The binder covers a patch of HisH, a subunit of imidazole glycerol phosphate synthase, where strands carrying tryptophan, methionine and tyrosines lie beside lysine-bearing loops and polar helices.

Target sequence: MANNPKIGIINHNFANLHSVKKALDYLNCPNKIINNPNDITKEIDGVILPGVGAFDAAIDSLQKSKFIDPIKYIVSAGTPILGVCLGMQLLFTNSEEGELKGLDLIKGNVTEIIKKDKDMKIPHMGWNSIKIKSNSILFTNIKVEEYFYFVHGYKCEPKDKSIITSSVTYGDEICSSIEYENIFATQFHPEKSGEIGLEIYKNFISRVSTK

Starting minibinder, 66 residues: NKIIDELENMDPDKTTFKSLKDFLKKYGLPDLIDLHDQYIKRFGNEFSEKDNIEMLIDIFIDVLRQ

Backbone model:
Amino acid sequence: MANNPKIGIINHNFANLHSVKKALDYLNCPNKIINNPNDITKEIDGVILPGVGAFDAAIDSLQKSKFIDPIKYIVSAGTPILGVCLGMQLLFTNSEEGELKGLDLIKGNVTEIIKKDKDMKIPHMGWNSIKIKSNSILFTNIKVEEYFYFVHGYKCEPKDKSIITSSVTYGDEICSSIEYENIFATQFHPEKSGEIGLEIYKNFISRVSTK
Amino acid sequence: NKIIDELENMDPDKTTFKSLKDFLKKYGLPDLIDLHDQYIKRFGNEFSEKDNIEMLIDIFIDVLRQ
């Protein structure tokens, strides 16, 4: 078994990778920013798909850089993947934000956040507390409602609700994380959420290390 | 984007919470000012000022790119 798993951070030009890389470096996790899909090799034990910005721009970038088939291949082969923020949304079938199809690794739709209160601001932006399900790998040793950084105008609606591992209240109850086989994702940015956010990455690294 | 370019060129070793907040005020960015204040309240004591400044810059760039 690998003593020190290596994580690839996918660079699709619509992600700010700096904070993610710093988080992995802080945790002493070997990591590589992957600019070319050919660098997704057997030496990569897990991947992070980060993202900020527009859904279609990110999908278009992944298509033009030829990342889509390699990502789908490694996920089908059992390699753990963590989607973060826009990267979570990219895993889904489609988004109301755009016209392009998502990666369709998770069946479901990405939909606009509905204003339920006239004083509610879109995008949902800032540190907010989440409700954690008891059977979450990512939330191992994270018990109480902790605060995580959100910045999003769209929300994920998995077809299979049983994969939802946490939610956040912002108008409605919004899916904030999922876990399904080797697919993990958070709508929040663990790397921007202080020491408790680093625990999310630590738990993903631990999952990548488990054979 | 001029604001993003200026943020990317900031030296975290020469930037303070105050000078960063003054930058946000200069450009009239109240939502980012709010994030700045929230961040410092929650995390200002968890990390060094340099590391916190680097994180805040990344947060602001992410917001401005959306």

Every structure and outcome here is a computational prediction, and no binding has been measured. Each round alters the baseline, the best design so far. Residues belong to the binder unless marked as the target's.

Asp31 on helix 3 forms a salt bridge with target Lys121 and touches target Met125, while Glu54 on helix 4 pairs with target Lys22. Is a variant with Asp31→Leu and Glu54→Val predicted to bind worse than the baseline?

Yes, and it is set aside. Leu31 finds no lasting contact, and Val54 only grazes target Lys22. Losing the charge pairs probably hurts, though their shares cannot be separated.

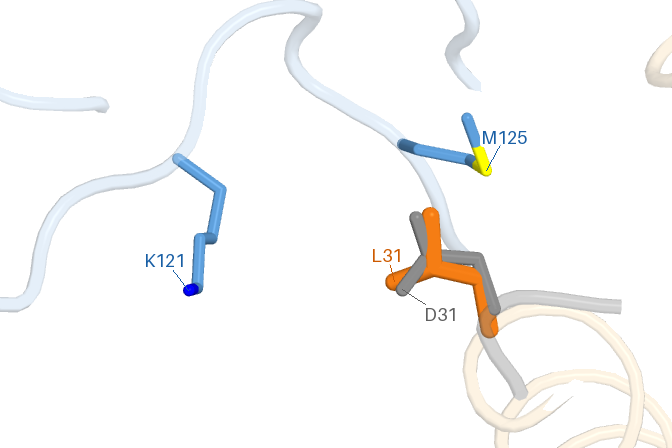
Asp31→Leu near target Lys121 and Met125, with the old side chain gray, the new one orange and target residues blue. These views use one predicted model apiece and draw its polar contacts as dashes; the description keeps to bonds found in a majority of the models.

Gln38 on helix 3 rests on target Trp127; Asp62 on helix 4 hydrogen-bonds to target Asn16 and pairs with target Lys192. With Gln38→Tyr and Asp62→Tyr, would the binder lose grip?

Yes, its predicted grip loosens greatly, so the baseline stays. The binder sits differently, with Tyr38 against target Lys121 and Met125, and Tyr62 reaching target Pro123, Val151, His152 and Gly153. The bulky rings may not fit the original arrangement.

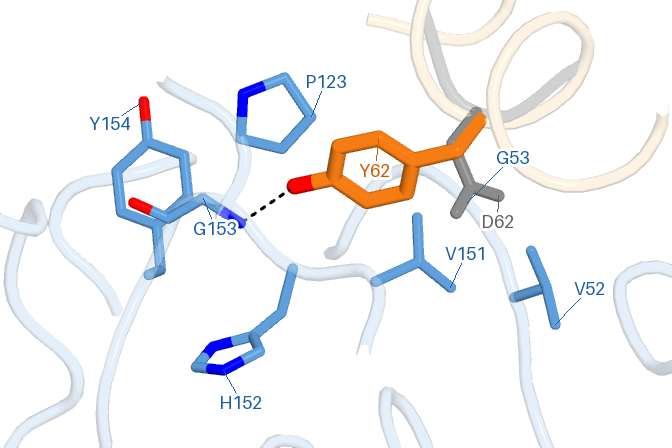
Asp62→Tyr near target Pro123, Val151, His152 and Gly153, with the old binder laid onto the new pose.

The terminal Gln66 brushes target Val52 and Val151. Is Gln66→Leu harmful or helpful?

Helpful, the model suggests, and this becomes the baseline. Leu66 lightly touches target Pro123 and Val151. Leucine may suit these nonpolar neighbours, but such faint contacts explain little.

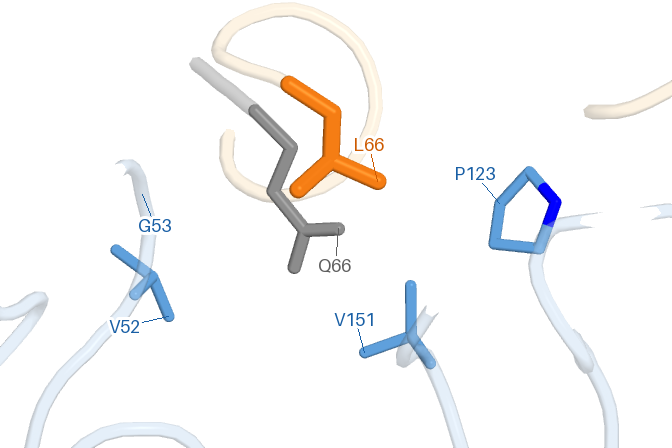
Gln66→Leu near target Val52, Pro123 and Val151.

Arg42 on helix 3 lies against target Trp127 and Tyr147. Asp58 on helix 4 hydrogen-bonds to target Asn16 and Ser19 and pairs with target Lys192. What do Arg42→Met and Asp58→Met do to the interaction?

They loosen it in the prediction, and neither is kept. Met42 retains both aromatic partners, whereas Met58 rests on target His18 and Ser19 without polar bonds, making it the likelier cause.

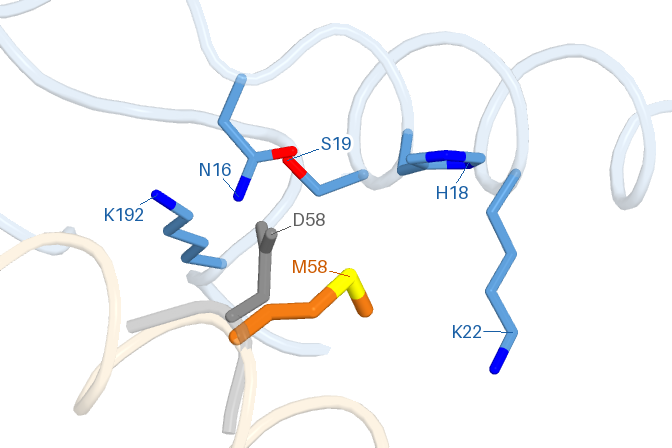
Asp58→Met near target Asn16, His18, Ser19 and Lys192.

Gln38 and Tyr39 both touch target Trp127, and Gln38 also hydrogen-bonds to its backbone. Is the variant with Gln38→Tyr and Tyr39→Phe expected to bind worse?

Yes, and the baseline stands. Both new rings touch the tryptophan, but the backbone bond disappears, as do Met55's contacts. These losses seem to outweigh added packing by Asp58, Asp62 and Leu66.

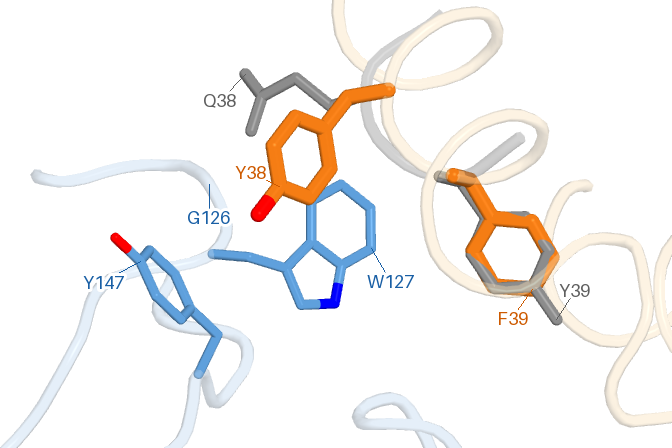
Gln38→Tyr and Tyr39→Phe near target Gly126, Trp127 and Tyr147.

Tyr39 leans on target Trp127, and the loop residue Glu46 hydrogen-bonds to the backbone of target Glu195, despite their like charges. Would Tyr39→Ile with Glu46→Asn cost the binder grip?

Yes, a great deal by prediction, and both are dropped. The model cannot place this variant reliably, so its contacts offer no explanation.

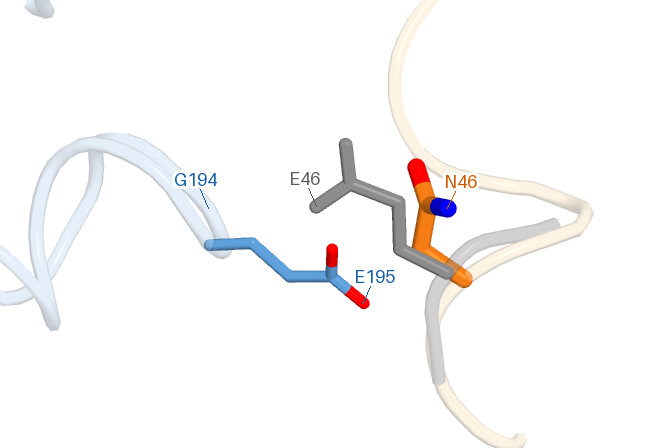
Glu46→Asn near target Gly194 and Glu195.

Glu46 holds that same backbone bond, while Asp51 on helix 4 forms a salt bridge with target Lys22. Are Glu46→Asp and Asp51→Gln harmful or helpful?

Harmful, as computed, so the baseline remains. Neither new residue keeps a steady contact, and Asp58 loses its bridge to target Lys192. Weaker pairing with the target's lysines is a plausible reason.

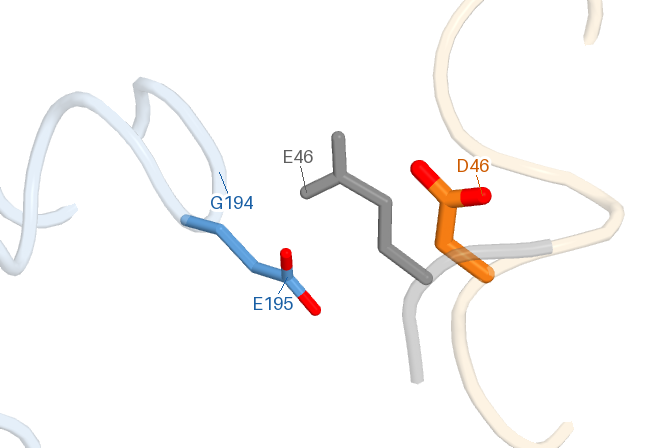
Glu46→Asp near target Gly194 and Glu195.

Ile59 on helix 4 nestles among target Trp127, Tyr149 and Lys192, and Glu46 meets target Glu195. How do Glu46→Lys and Ile59→Val affect the interaction?

The modelled interaction holds about level, and the baseline is retained. Val59 keeps the same partners, while Lys46 makes no stable contact and some packing shifts elsewhere. The backbone bond from position 46 appears dispensable.

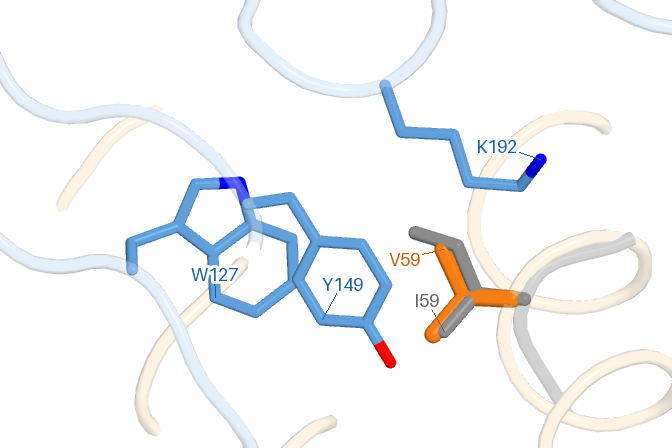
Ile59→Val near target Trp127, Tyr149 and Lys192.

Arg42 lies along target Trp127 and Tyr147, and Leu66 skims target Pro123 and Val151. Is predicted binding worse with Arg42→Pro and Leu66→Met?

Yes, far worse, and the pair is discarded. Met66 settles against leucine's neighbours, but Pro42 loses both aromatic partners. Proline also lacks the backbone NH that a helix uses, so it may distort helix 3.

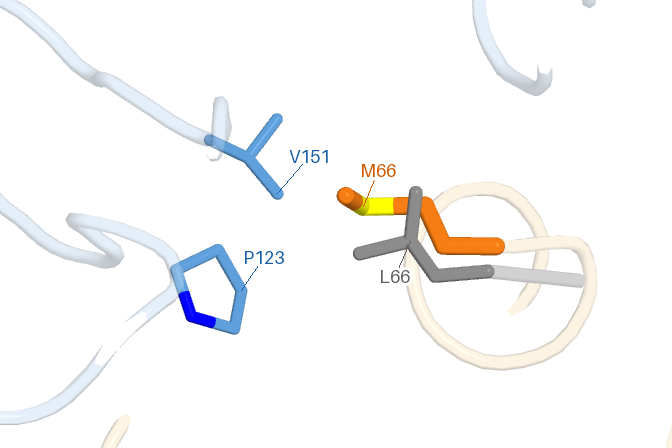
Leu66→Met near target Pro123 and Val151.

Asn45, in the loop between helices 3 and 4, has no regular contact with the target. Would an Asn45→Lys variant lose grip?

No, its expected grip is about the same, and the baseline stays. Lys45 finds no partner either, which probably explains the indifference.

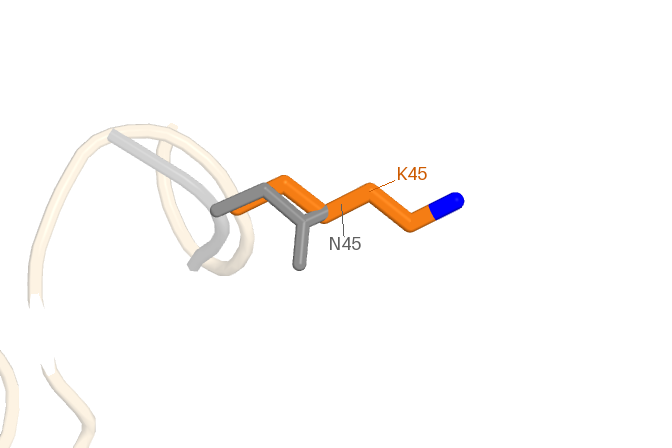
Asn45→Lys, with no target residue close enough to draw.

Phe43 on helix 3 covers target Trp127, Ser193 and Gly194; Phe47 in the loop covers target Gly194, Glu195 and Leu198. Are Phe43→Leu and Phe47→His harmful or helpful?

Neither, according to the model, and they are not carried forward. Leu43 keeps the same neighbours, while His47 merely brushes target Gly194. Neither phenylalanine seems essential.

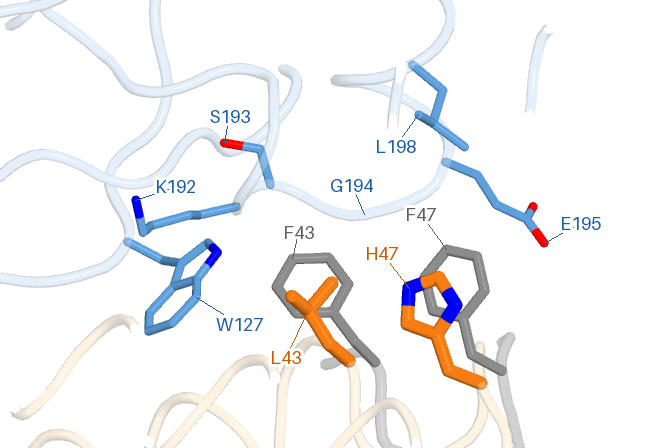
Phe43→Leu and Phe47→His near target Trp127, Ser193, Gly194, Glu195 and Leu198.

Phe43 spans target Trp127, Ser193 and Gly194, and Met55 on helix 4 touches target Ser19, Glu191 and Lys192. What do Phe43→Asn and Met55→Ile do to the interaction?

They are predicted to tighten it, and both enter the baseline. Asn43 touches only target Gly194, and Ile55 only target Lys192. Asp58 gains a bond to the backbone of target Ser19 but loses its salt bridge. Helix 4 may sit more comfortably, though these mixed shifts do not clearly explain the gain or credit either change.

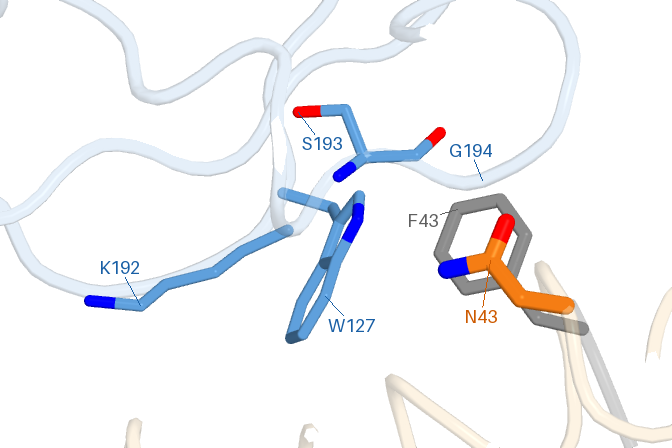
Phe43→Asn near target Trp127, Ser193 and Gly194.

Leu35 on helix 3 sits against target Met125 and Tyr149, and Arg42 against target Trp127 and Tyr147. Is the variant with Leu35→Tyr and Arg42→Ile computed to bind worse?

Yes, much worse, so the baseline holds. No reliable placement emerges to show why. Tyrosine might crowd the strands, and branched isoleucine might lack arginine's reach.

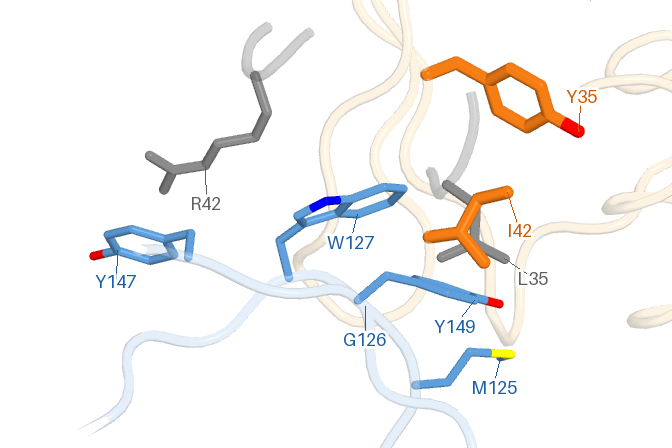
Leu35→Tyr and Arg42→Ile near target Met125, Trp127, Tyr147 and Tyr149, with the variant laid onto the earlier pose.

Asp22 on helix 2 has no steady target partner, and Asn43 touches target Gly194. Would Asp22→Glu with Asn43→His weaken the grip?

No, the modelled grip tightens, giving a new baseline. His43 lies against target Trp127, Ser193 and Gly194, hydrogen-bonding to the tryptophan and the serine's backbone, although Gln38 loses its backbone bond. Glu22 stays out of contact, so a ring that both packs and bonds is the likelier contributor, though it is not tested alone.

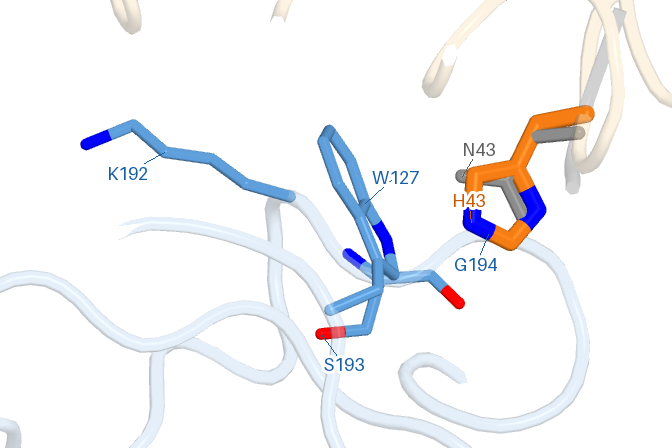
Asn43→His near target Trp127, Ser193 and Gly194.

Glu46 bonds to the backbone of target Glu195, and Leu66 grazes target Val52, Pro123 and Val151. Do Glu46→Gln and Leu66→Ile harm or help?

Neither, by prediction, and the baseline is unchanged. Gln46 keeps the bond without the like charge, and Ile66 just reaches target Val151. The repulsion apparently costs little.

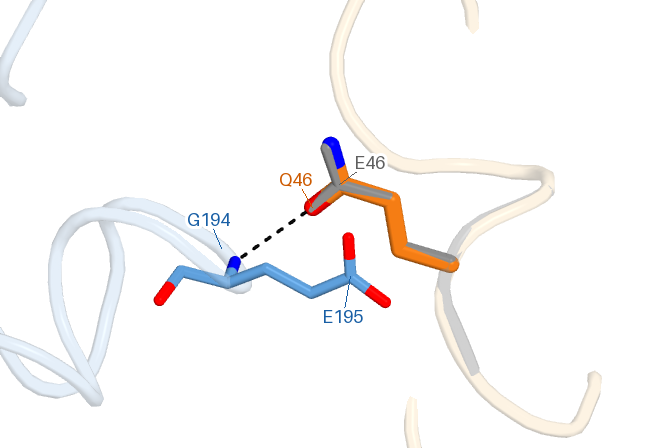
Glu46→Gln near target Gly194 and Glu195.

Asp58 hydrogen-bonds to target Asn16 and Ser19 and touches target His18, while Leu66 has only its light contacts. What becomes of the interaction with Asp58→Glu and Leu66→Ile?

It holds in the model, and neither change is adopted. Glu58 bonds to target His18 and Ser19 and pairs with target Lys192, but gives up the bond to target Asn16 and approaches the negative target Glu191. These effects may cancel. Ile66 again grazes target Val151.

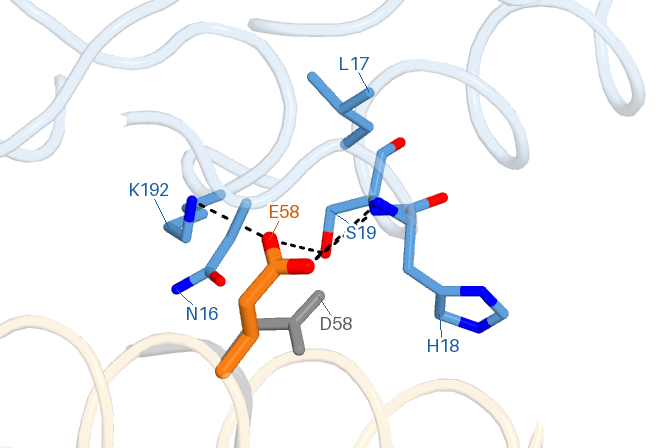
Asp58→Glu near target Asn16, His18, Ser19 and Lys192.

Asp31 now only brushes target Lys121, and Leu66 still skims its nonpolar neighbours. Is a variant with Asp31→Thr and Leu66→Ile predicted to bind worse?

No, it is about equivalent, and the baseline stays. Thr31 and Ile66 make glancing contact with target Met125 and Val151 respectively, suggesting that both positions are peripheral.

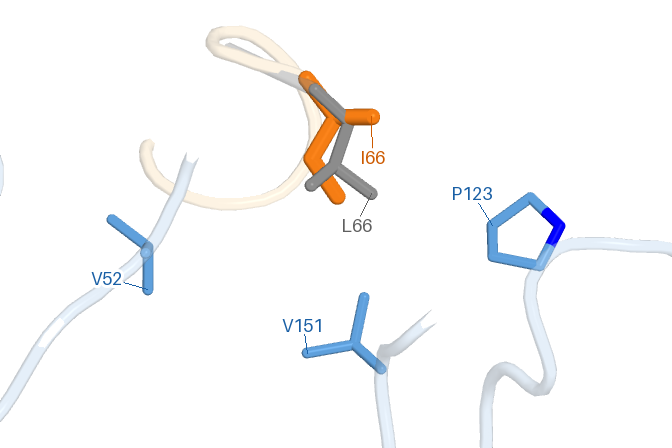
Leu66→Ile near target Val52, Pro123 and Val151.

Leu35 rests on target Met125. If a Leu35→Tyr variant were made, would it lose grip?

Yes, its predicted grip loosens sharply, and leucine is kept. Tyr35 reaches both target Met125 and Trp127, while His43 loses its packing and hydrogen bond with that tryptophan. The larger ring seems to displace a more valuable contact, and may also account for the earlier loss alongside Arg42→Ile.

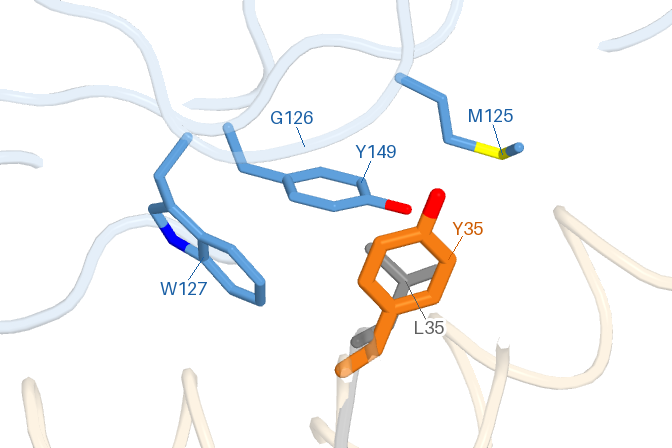
Leu35→Tyr near target Met125, Trp127 and Tyr149.

The best design overall carries Asp22→Glu, Phe43→His (by way of Asn), Met55→Ile and Gln66→Leu. It ranks far above the start in the predictions, with a confidently modelled interface.

Final sequence: NKIIDELENMDPDKTTFKSLKEFLKKYGLPDLIDLHDQYIKRHGNEFSEKDNIEILIDIFIDVLRL

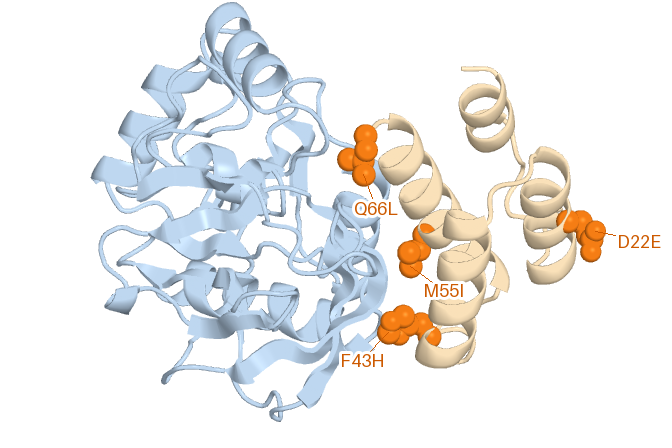
The final complex, with the target pale blue, the binder pale orange and side chains that differ from the start as orange spheres.

The predictions favor a binder that surrounds target Trp127 with Gln38, Tyr39, the long Arg42 and a compact aliphatic residue at 59, plus a histidine at 43 that can both pack and hydrogen-bond. Leu35 and Val63 cover target Met125, Ile55 meets target Lys192, and leucine or isoleucine suits position 66. Along helix 4 they favor acids: Asp51 and Glu54 facing target Lys22, and Asp or Glu at 58 with Asp62 facing target Asn16, Ser19 and Lys192. Positions 31, 45, 46 and 47 tolerate some substitutions.

The clearest thing to avoid is tyrosine at 35. On the evidence of paired changes, the predictions also disfavor tyrosine at 38 or 62, proline at 42, and removing the acids from the contact face of helix 4.